User: The target is the Tir chaperone protein (CesT) from an unclassified Variovorax, possibly just one domain of it.

Target sequence: MNQEHFKEICEATAFALGHEPLLDDGRYSFSIDNVEVVLAFDATHDPDSIACYIDLGVVSPDDKARVCEQLLELNLKEHSAYGGGYAFDIGMSRAIFCTHLLDADVLDGEYIADALRTHVENTEAARRMVADPLDCEASPLEEGGDLFMAAMA

Starting minibinder: SRTKAEKILRLARRVFLLTRAQQRQIDELGEALRGFPEEEAEEIAGAFFRMTRDDPEEAFEFARAVARQ

The predicted pose of the binder on its target:
Amino acid sequence: MNQEHFKEICEATAFALGHEPLLDDGRYSFSIDNVEVVLAFDATHDPDSIACYIDLGVVSPDDKARVCEQLLELNLKEHSAYGGGYAFDIGMSRAIFCTHLLDADVLDGEYIADALRTHVENTEAARRMVADPLDCEASPLEEGGDLFMAAMA
Amino acid sequence: SRTKAEKILRLARRVFLLTRAQQRQIDELGEALRGFPEEEAEEIAGAFFRMTRDDPEEAFEFARAVARQ
């Protein structure tokens, strides 16, 4: 896959999502249910995948330690389920979900759009935790955690 | 080298929250699809992917029905 093919994929994905393509210097952003999603491509170092970043929101300094601890716990519970991980962007003070879309060059925009919608849905609990970190006990990931613990047995 | 059907199922396996049993059912579906013409296998894998997003129970019933053939 090259930069022109990445552009075509992102334009097809935007069309499937009902958006106009938003071009931003080698990156494409989408708004899905008011959640920012960014697709990026590095033809030199990773020509077979598209990086995908899903916004979880700004983390206040007072909540940073608690939020980062919870993101690490989510990574432990889900590390093999999605092919991605939760992260903290120091420069922007934002929590994000990072994943890769493998084999994206043979998939059409509908599959990619559906994958992005699914990632937005699956990260909603993490997004709520970032917005209100004192209410972390209501995480939907407790069901996923049970499956992970069973896999470890 | 994976076929497009195999790549679609690999995407489903990585995107959805699945039990170990469901992951094995995707693998079984992928094996069964090797007996189909490539274009038909792509259609079946695509239908499975879209169903899984909307109704996982129905999707895995469909996958099992395909695997029986």
């Amino acid at each position: 896959m090259n930069q022109e093919h990445f552009k075509e994929i992102c334009e097809a994905t935007a069309f499937a999502l009902g958006h106009e393509p938003l071009l931003d210097d080698g990156r494409y952003s989408f708004s899905i249910d008011n959640v920012e999603v960014v697709l990026a491509f590095d033809a030199t170092h990773d020509p077979d995948s598209i990086a995908c970043y899903i916004d979880l929101g700004v983390v206040s300094p007072d909540d940073k330690a608690r939020v980062c601890e919870q993101l690490l716990e989510l990574n432990l519970k889900e590390h093999s389920a999605y092919g991605g991980g939760y992260a903290f962007d120091i420069g922007m003070s934002r929590a994000i979900f990072c994943t890769h879309l493998l084999d994206a060059d043979v998939l059409d925009g509908e599959y990619i759009a559906d994958a992005l919608r699914t990632h937005v849905e699956n990260t909603e609990a993490a997004r709520r935790m970032v917005a209100d970190p004192l209410d972390c006990e209501a995480s939907p990931l407790e069901e996923g955690g049970d499956l992970f613990m069973a896999a470890m047995a | 080298s994976r076929t497009k059907a195999e790549k679609i199922l690999r995407l489903a396996r990585r995107v959805f929250l699945l039990t170990r049993a469901q992951q094995r059912q995707i693998d079984e579906l992928g094996e069964a699809l090797r007996g189909f013409p490539e274009e038909e296998a792509e259609e079946i894998a695509g239908a499975f992917f879209r169903m899984t997003r909307d109704d996982p129970e129905e999707a895995f019933e469909f996958a099992r029905a395909v695997a029986r053939q």

Advisor: All structures and outcomes here are computed predictions, not measurements.

User: What happens to affinity when Arg14His/Arg20Leu/Phe49Tyr is introduced into the binder?

Advisor: Predicted affinity falls, and the binder has no reliable placement. In the starting design, Arg14 hydrogen-bonds to the backbone of the target's Gly83 and rests on its Leu102, while Phe49 lies against the target's Tyr111 and Asp114. Arg20 has no stable contact, so the other two mutations are likelier causes. The starting design remains our template.

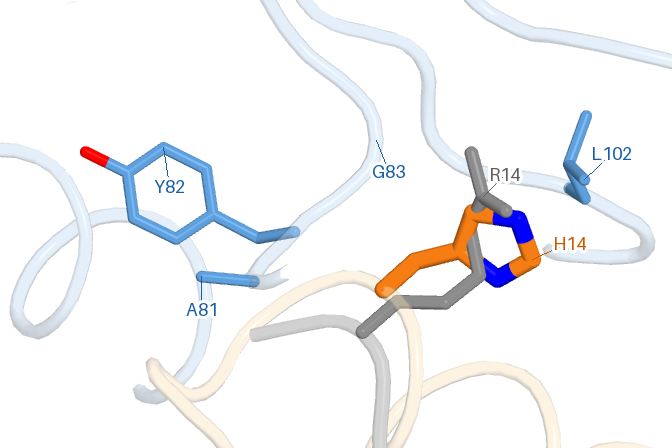
Arg14His near the target's Gly83 and Leu102, with the old side chain gray, the new one orange and target residues blue. The close-ups each come from a single predicted structure, whose polar contacts are dashed; the text counts only contacts that most of the models share.

User: Does Lys7Ala/Leu11Asn/Leu17Arg make it a weaker binder?

Advisor: Not weaker; far stronger, the prediction says. On the first helix, Leu11 lay against the target's Leu107 and Ala115, whereas Asn11 hydrogen-bonds to its Leu102 backbone and touches Tyr111. Ala7 meets the target's Leu107, where lysine met Asp103 and Val106. In the following loop, Arg17 keeps leucine's contact with the target's Tyr82 and adds a salt bridge to Glu78. The binder's Arg2 and Lys4 also gain bridges, to Asp103 and Asp108 respectively. Better polar pairing probably helps, though no mutation can be credited alone. This becomes the template.

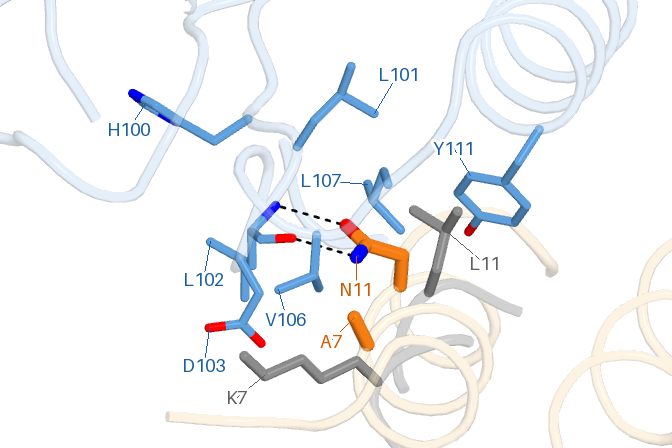
Leu11Asn and Lys7Ala near the target's Leu102, Asp103, Leu107 and Tyr111.

User: Is Lys4Pro/Asn11Phe harmful or helpful to the complex?

Advisor: Very harmful in the prediction, which finds no convincing arrangement. Proline cannot replace Lys4's salt bridge to the target's Asp108 and may disturb the helix. Phenylalanine's ring cannot make Asn11's hydrogen bond. The template stays.

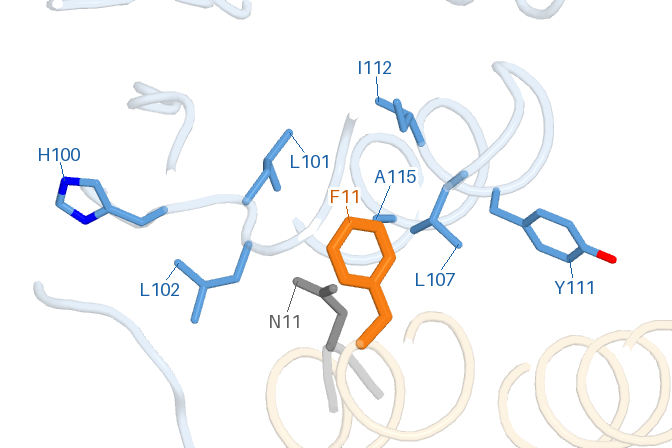
Asn11Phe near the target's Leu102, Leu107 and Tyr111.

User: What happens to affinity with Arg2Val/Arg13Val/Arg17Gln?

Advisor: Predicted affinity falls. Val2 still touches the target's Asp103, and Gln17 its Tyr82, but neither is charged, so the bridges to Asp103 and Glu78 disappear, plausibly explaining the drop. Position 13 only grazes the target's Ala81 either way. These mutations are dropped.

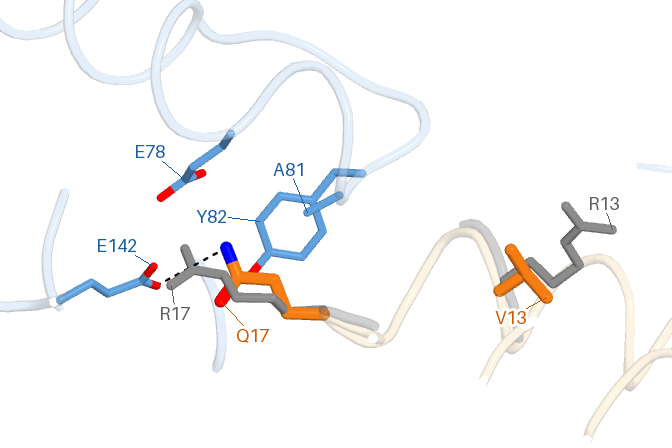
Arg17Gln and Arg13Val near the target's Glu78, Ala81 and Tyr82.

User: Does Arg2Pro/Asp55Asn weaken binding?

Advisor: Not weaker, just about equivalent in the model. Pro2, near the binder's N-terminus, still touches the target's Asp103 without a salt bridge, suggesting that bridge is dispensable. Loop position 55 has no lasting contact before or after. The template is unchanged.

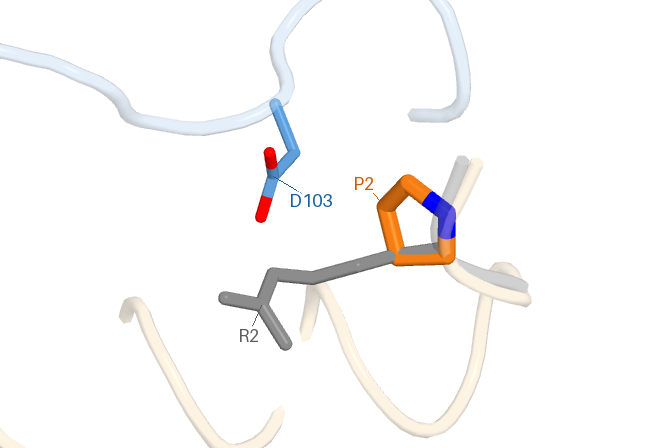
Arg2Pro beside the target's Asp103.

User: Is Ala7Ser/Leu18Ile harmful or helpful?

Advisor: Harmful, as modelled. Ala7 rested on the target's Leu107, while Ser7 hydrogen-bonds to its Asp103 instead. Position 18 still only brushes the target's Ala81, and the binder's Arg17 loses its bridge to Glu78. The new hydrogen bond apparently does not repay those losses, so the template stands.

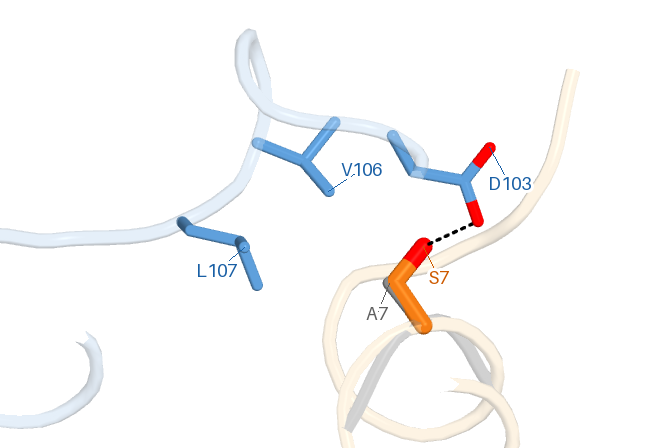
Ala7Ser near the target's Asp103 and Leu107, with the old binder laid onto the new pose.

User: What does Arg17Phe/Leu18Gln/Phe49Tyr do to affinity?

Advisor: Predicted affinity falls sharply. Phe17 lies against the target's Ala81 and Tyr82 but cannot pair with Glu78, and Gln18 has no stable contact. On the third helix, Tyr49 hydrogen-bonds to the backbone of the target's Tyr111 but gives up phenylalanine's packing against Asp114 and Ala115. The lost charge and looser packing may both matter. Nothing carries forward.

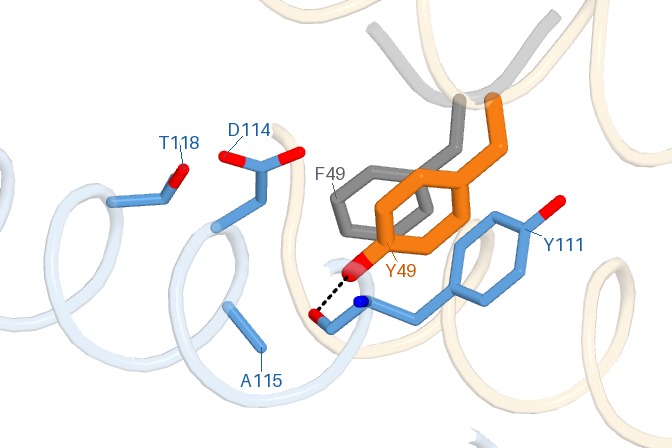
Phe49Tyr near the target's Tyr111, Asp114 and Ala115.

User: Is the binder weaker with Arg2Lys/Phe16Trp/Leu18Pro?

Advisor: Yes, much weaker by prediction. Lys2 touches the target's Asp103 without bridging to it, a loss tolerated earlier, which points toward the other mutations. Phe16 sat against the target's Thr118, whereas the larger Trp16 only skims its Tyr82. Pro18 hardly reaches the target and may constrain the loop. We keep the template.

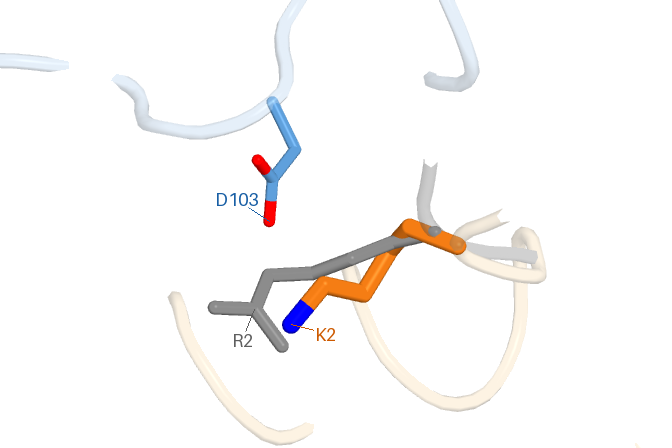
Arg2Lys beside the target's Asp103.

User: Is Arg2Leu/Ala7Ile/Asn11Leu harmful or helpful?

Advisor: Harmful, according to the model. Ile7 touches more of the target than alanine did, spanning Asp103, Val106 and Leu107. But Leu11, against the target's Tyr111 and Ala115, lacks the hydrogen bond to Leu102, and the binder loses its salt bridges from positions 2 and 4. Extra nonpolar contact seems a poor exchange here, and the template holds.

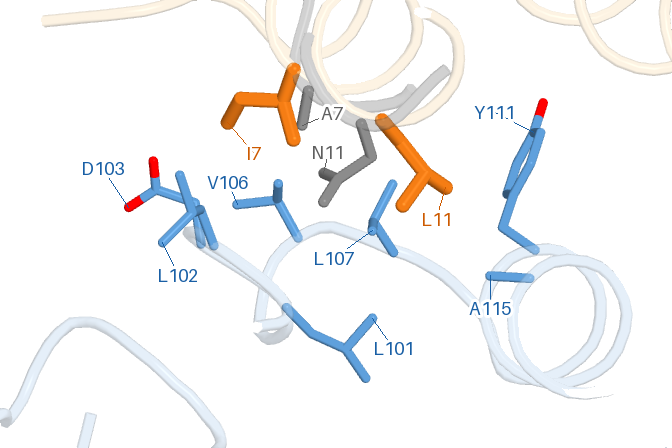
Asn11Leu and Ala7Ile near the target's Leu102, Val106, Leu107 and Tyr111.

User: What happens to affinity with Arg10His/Phe16Val/Phe49Leu?

Advisor: Predicted affinity drops steeply, and the binder's position becomes uncertain. Arg10, on the first helix, lay against the target's Leu102 and bridged to Asp103, a job for which histidine is short and usually uncharged. Both phenylalanines also shrink, probably leaving less surface against the target's Thr118 and Tyr111. The template stays.

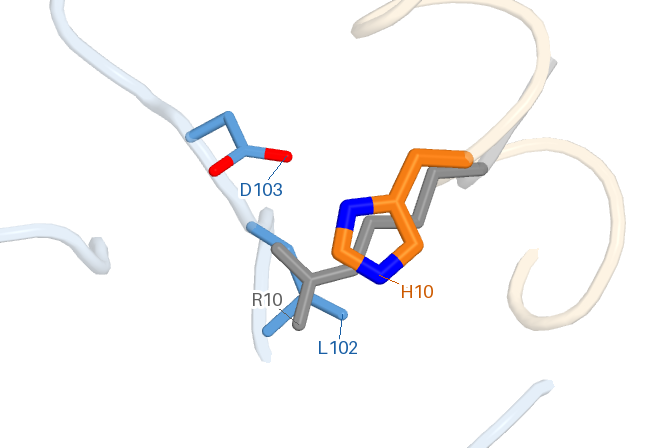
Arg10His near the target's Leu102 and Asp103.

User: Does Arg13Ile/Arg14Leu/Val15Met make a weaker binder?

Advisor: Yes, a weaker one in the prediction. Ile13 loses a marginal contact, but Leu14 preserves the backbone hydrogen bond to the target's Gly83 and the packing on Leu102. Met15 touches the target's Ala115, Thr118 and His119, yet lacks valine's backbone bond to Asn122. The binder's Arg17 and Arg53 also lose their bridges to the target's Glu78 and Glu121, perhaps through a shifted fit. These mutations are left behind.

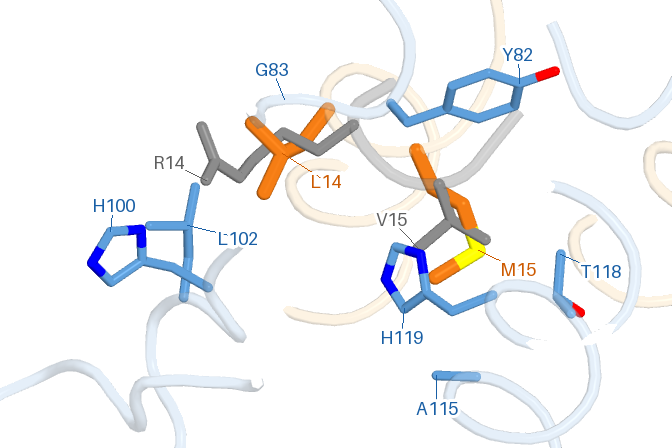
Arg14Leu and Val15Met near the target's Gly83, Leu102, Thr118 and His119.

User: Is Arg13Lys/Ala59Gly harmful or helpful?

Advisor: Helpful, as computed. Lys13 keeps the positive charge and only grazes the target, while position 59, on the fourth helix, makes no stable contact. Neither explains the gain directly, though the binder's Arg14 adds a hydrogen bond to the backbone of the target's His100, and Arg53 settles against its Arg117. This is the new template.

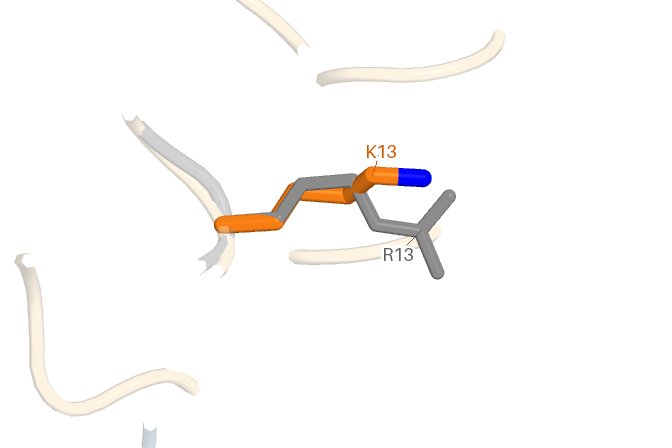
Arg13Lys, with no target residue close enough to be drawn.

User: What happens to affinity with Arg2Pro/Glu42Asp/Asp54Gln?

Advisor: Predicted affinity rises. Pro2 again touches the target's Asp103 without the bridge, and positions 42 and 54, on the third helix, have no lasting contacts. The binder's Arg17 gains packing against the target's Glu78. Arg2Pro was part of a neutral pair earlier, and the contacts leave this improvement largely unexplained. All three enter the template.

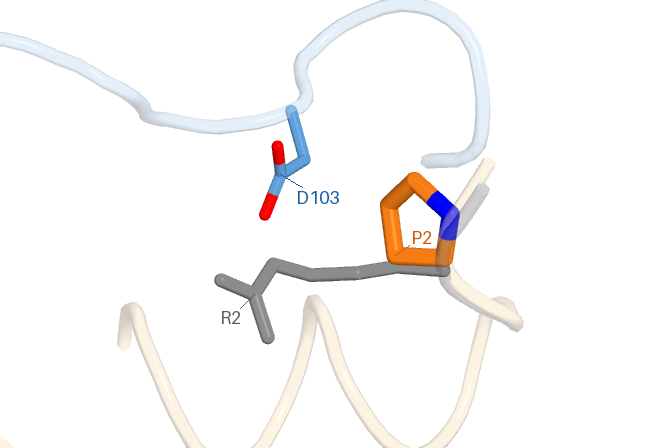
Arg2Pro next to the target's Asp103.

User: Does Lys4Asp/Ala12Phe/Phe49Ile weaken binding?

Advisor: Yes, predicted binding is far weaker, with no dependable placement. Asp4 puts a negative charge where lysine paired with the target's Asp108, so repulsion is likely. Phe12 adds bulk where alanine just brushed the target's Tyr111, and Ile49 removes the ring that lay against that same tyrosine. The template is retained.

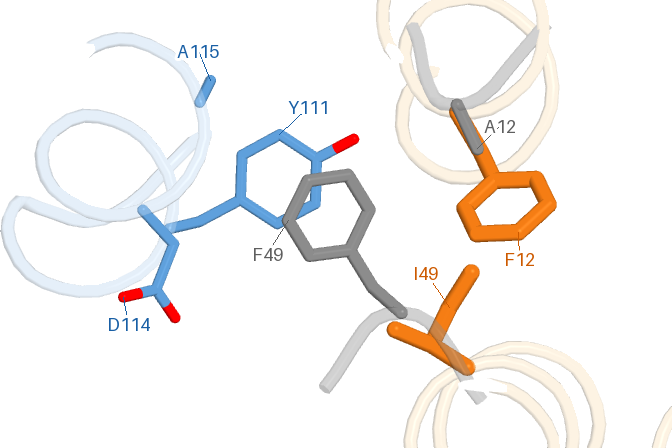
Phe49Ile and Ala12Phe near the target's Tyr111, Asp114 and Ala115.

User: Is Asn11Met/Phe49Tyr/Arg53His harmful or helpful?

Advisor: Very harmful, the model says. Met11 exchanges the hydrogen bond to the target's Leu102 for nonpolar contacts. Tyr49 leaves the target's Tyr111 and Ala115 and hydrogen-bonds to Thr118. His53, on the same helix, bonds to the target's Thr118 and Glu121 and avoids arginine's like-charge encounter with Arg117, but forfeits salt bridges to Asp114 and Glu121. The new bonds seem not to compensate, so the template stays.

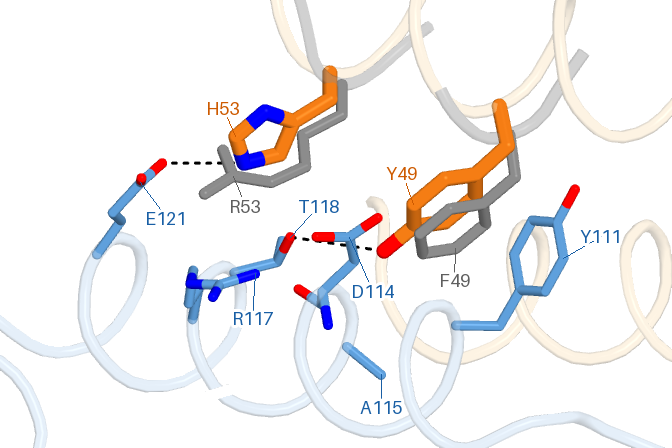
Arg53His and Phe49Tyr near the target's Tyr111, Asp114, Thr118 and Glu121.

User: What does Asn11Val/Arg14Ser/Arg17Asn do to affinity?

Advisor: Predicted affinity falls a long way. Val11 loses the hydrogen bond to the target's Leu102, Ser14 loses those to its Gly83 and His100, and Asn17 touches Tyr82 but misses Glu78. These side chains probably lack the polarity or reach of those they replace. None is kept.

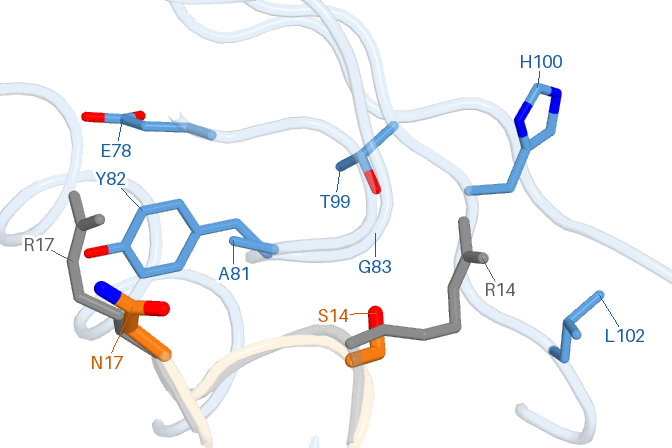
Arg14Ser and Arg17Asn near the target's Glu78, Tyr82, Gly83 and His100.

User: Is the binder weaker with Val15Arg/Arg17Phe?

Advisor: Yes, much weaker as predicted, and its placement is unresolved. Val15 nestled among the target's Ala115, Thr118 and His119, where a long, charged arginine probably fits badly. Phe17 removes the charge that paired with the target's Glu78. The template stands.

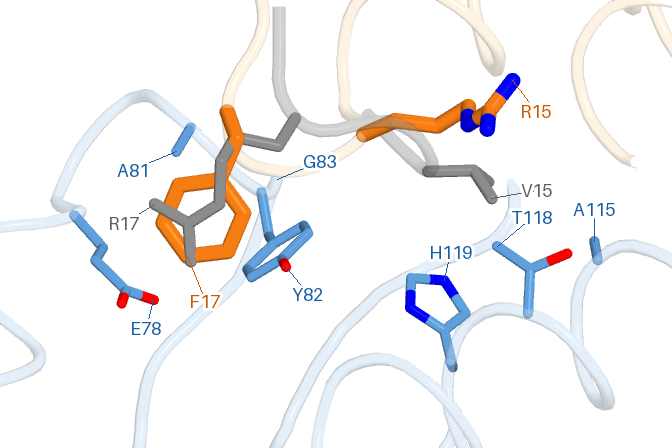
Arg17Phe and Val15Arg near the target's Glu78, Tyr82, Thr118 and His119, with the variant laid onto the earlier design's pose.

User: Is Pro2Arg/Asn11Phe/Arg17Ile harmful or helpful?

Advisor: Very harmful in the prediction. Arg2 restores the bridge to the target's Asp103, and Phe11 reaches its nonpolar Leu101, Leu107, Ile112 and Ala115. However, the hydrogen bond to Leu102 goes, Ile17 cannot bridge to Glu78, and the binder's Ile8 and Arg14 lose backbone bonds. The ring may fill a hydrophobic patch at the expense of the surrounding fit. The template is unchanged.

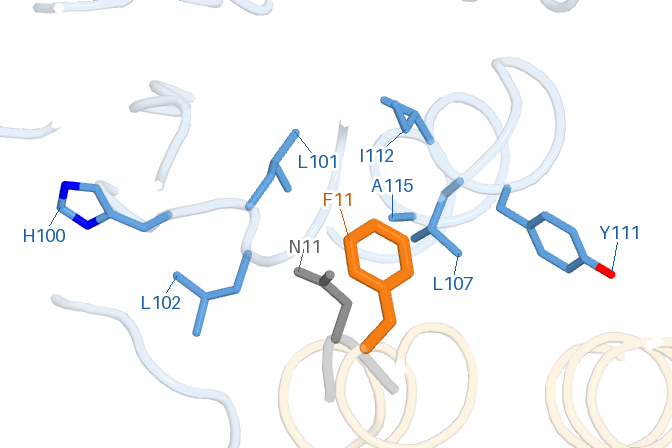
Asn11Phe near the target's Leu101, Leu107, Ile112 and Ala115.

User: Which design comes out best, and what does this target want?

Advisor: The best carries Arg2Pro/Lys7Ala/Leu11Asn/Arg13Lys/Leu17Arg/Glu42Asp/Asp54Gln/Ala59Gly. Its interface is modelled with confidence, and it is predicted to bind far better than the starting design.

Final sequence: SPTKAEAILRNAKRVFRLTRAQQRQIDELGEALRGFPEEEADEIAGAFFRMTRQDPEEGFEFARAVARQ

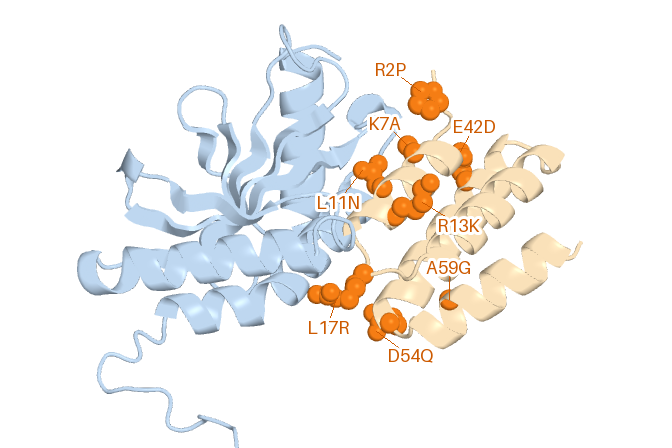
The whole final complex, with the target pale blue, the binder pale orange and side chains that differ from the start as orange spheres.

The predictions favor positive side chains facing the target's acids: the binder's Lys4 with Asp108, Arg10 with Asp103, Arg17 with Glu78, and Arg53 with Asp114 and Glu121. A charge at binder position 2 appears optional. They also favor hydrogen bonds to the target's backbone, from the binder's Asn11 to Leu102 and from Arg14 to Gly83 and His100.

For packing, they favor a small Ala7 against the target's Leu107, Ile8 against Tyr111, a compact Val15 by Thr118 and His119, and phenylalanines at binder positions 16 and 49, against Thr118 and Tyr111 respectively.

Because mutations always come in groups, individual preferences are inferences. Still, the predictions argue against hydrophobic residues at binder position 11, neutral ones at 17, proline or an acid at 4, longer side chains at 15, and replacing Arg14 or either of those phenylalanines.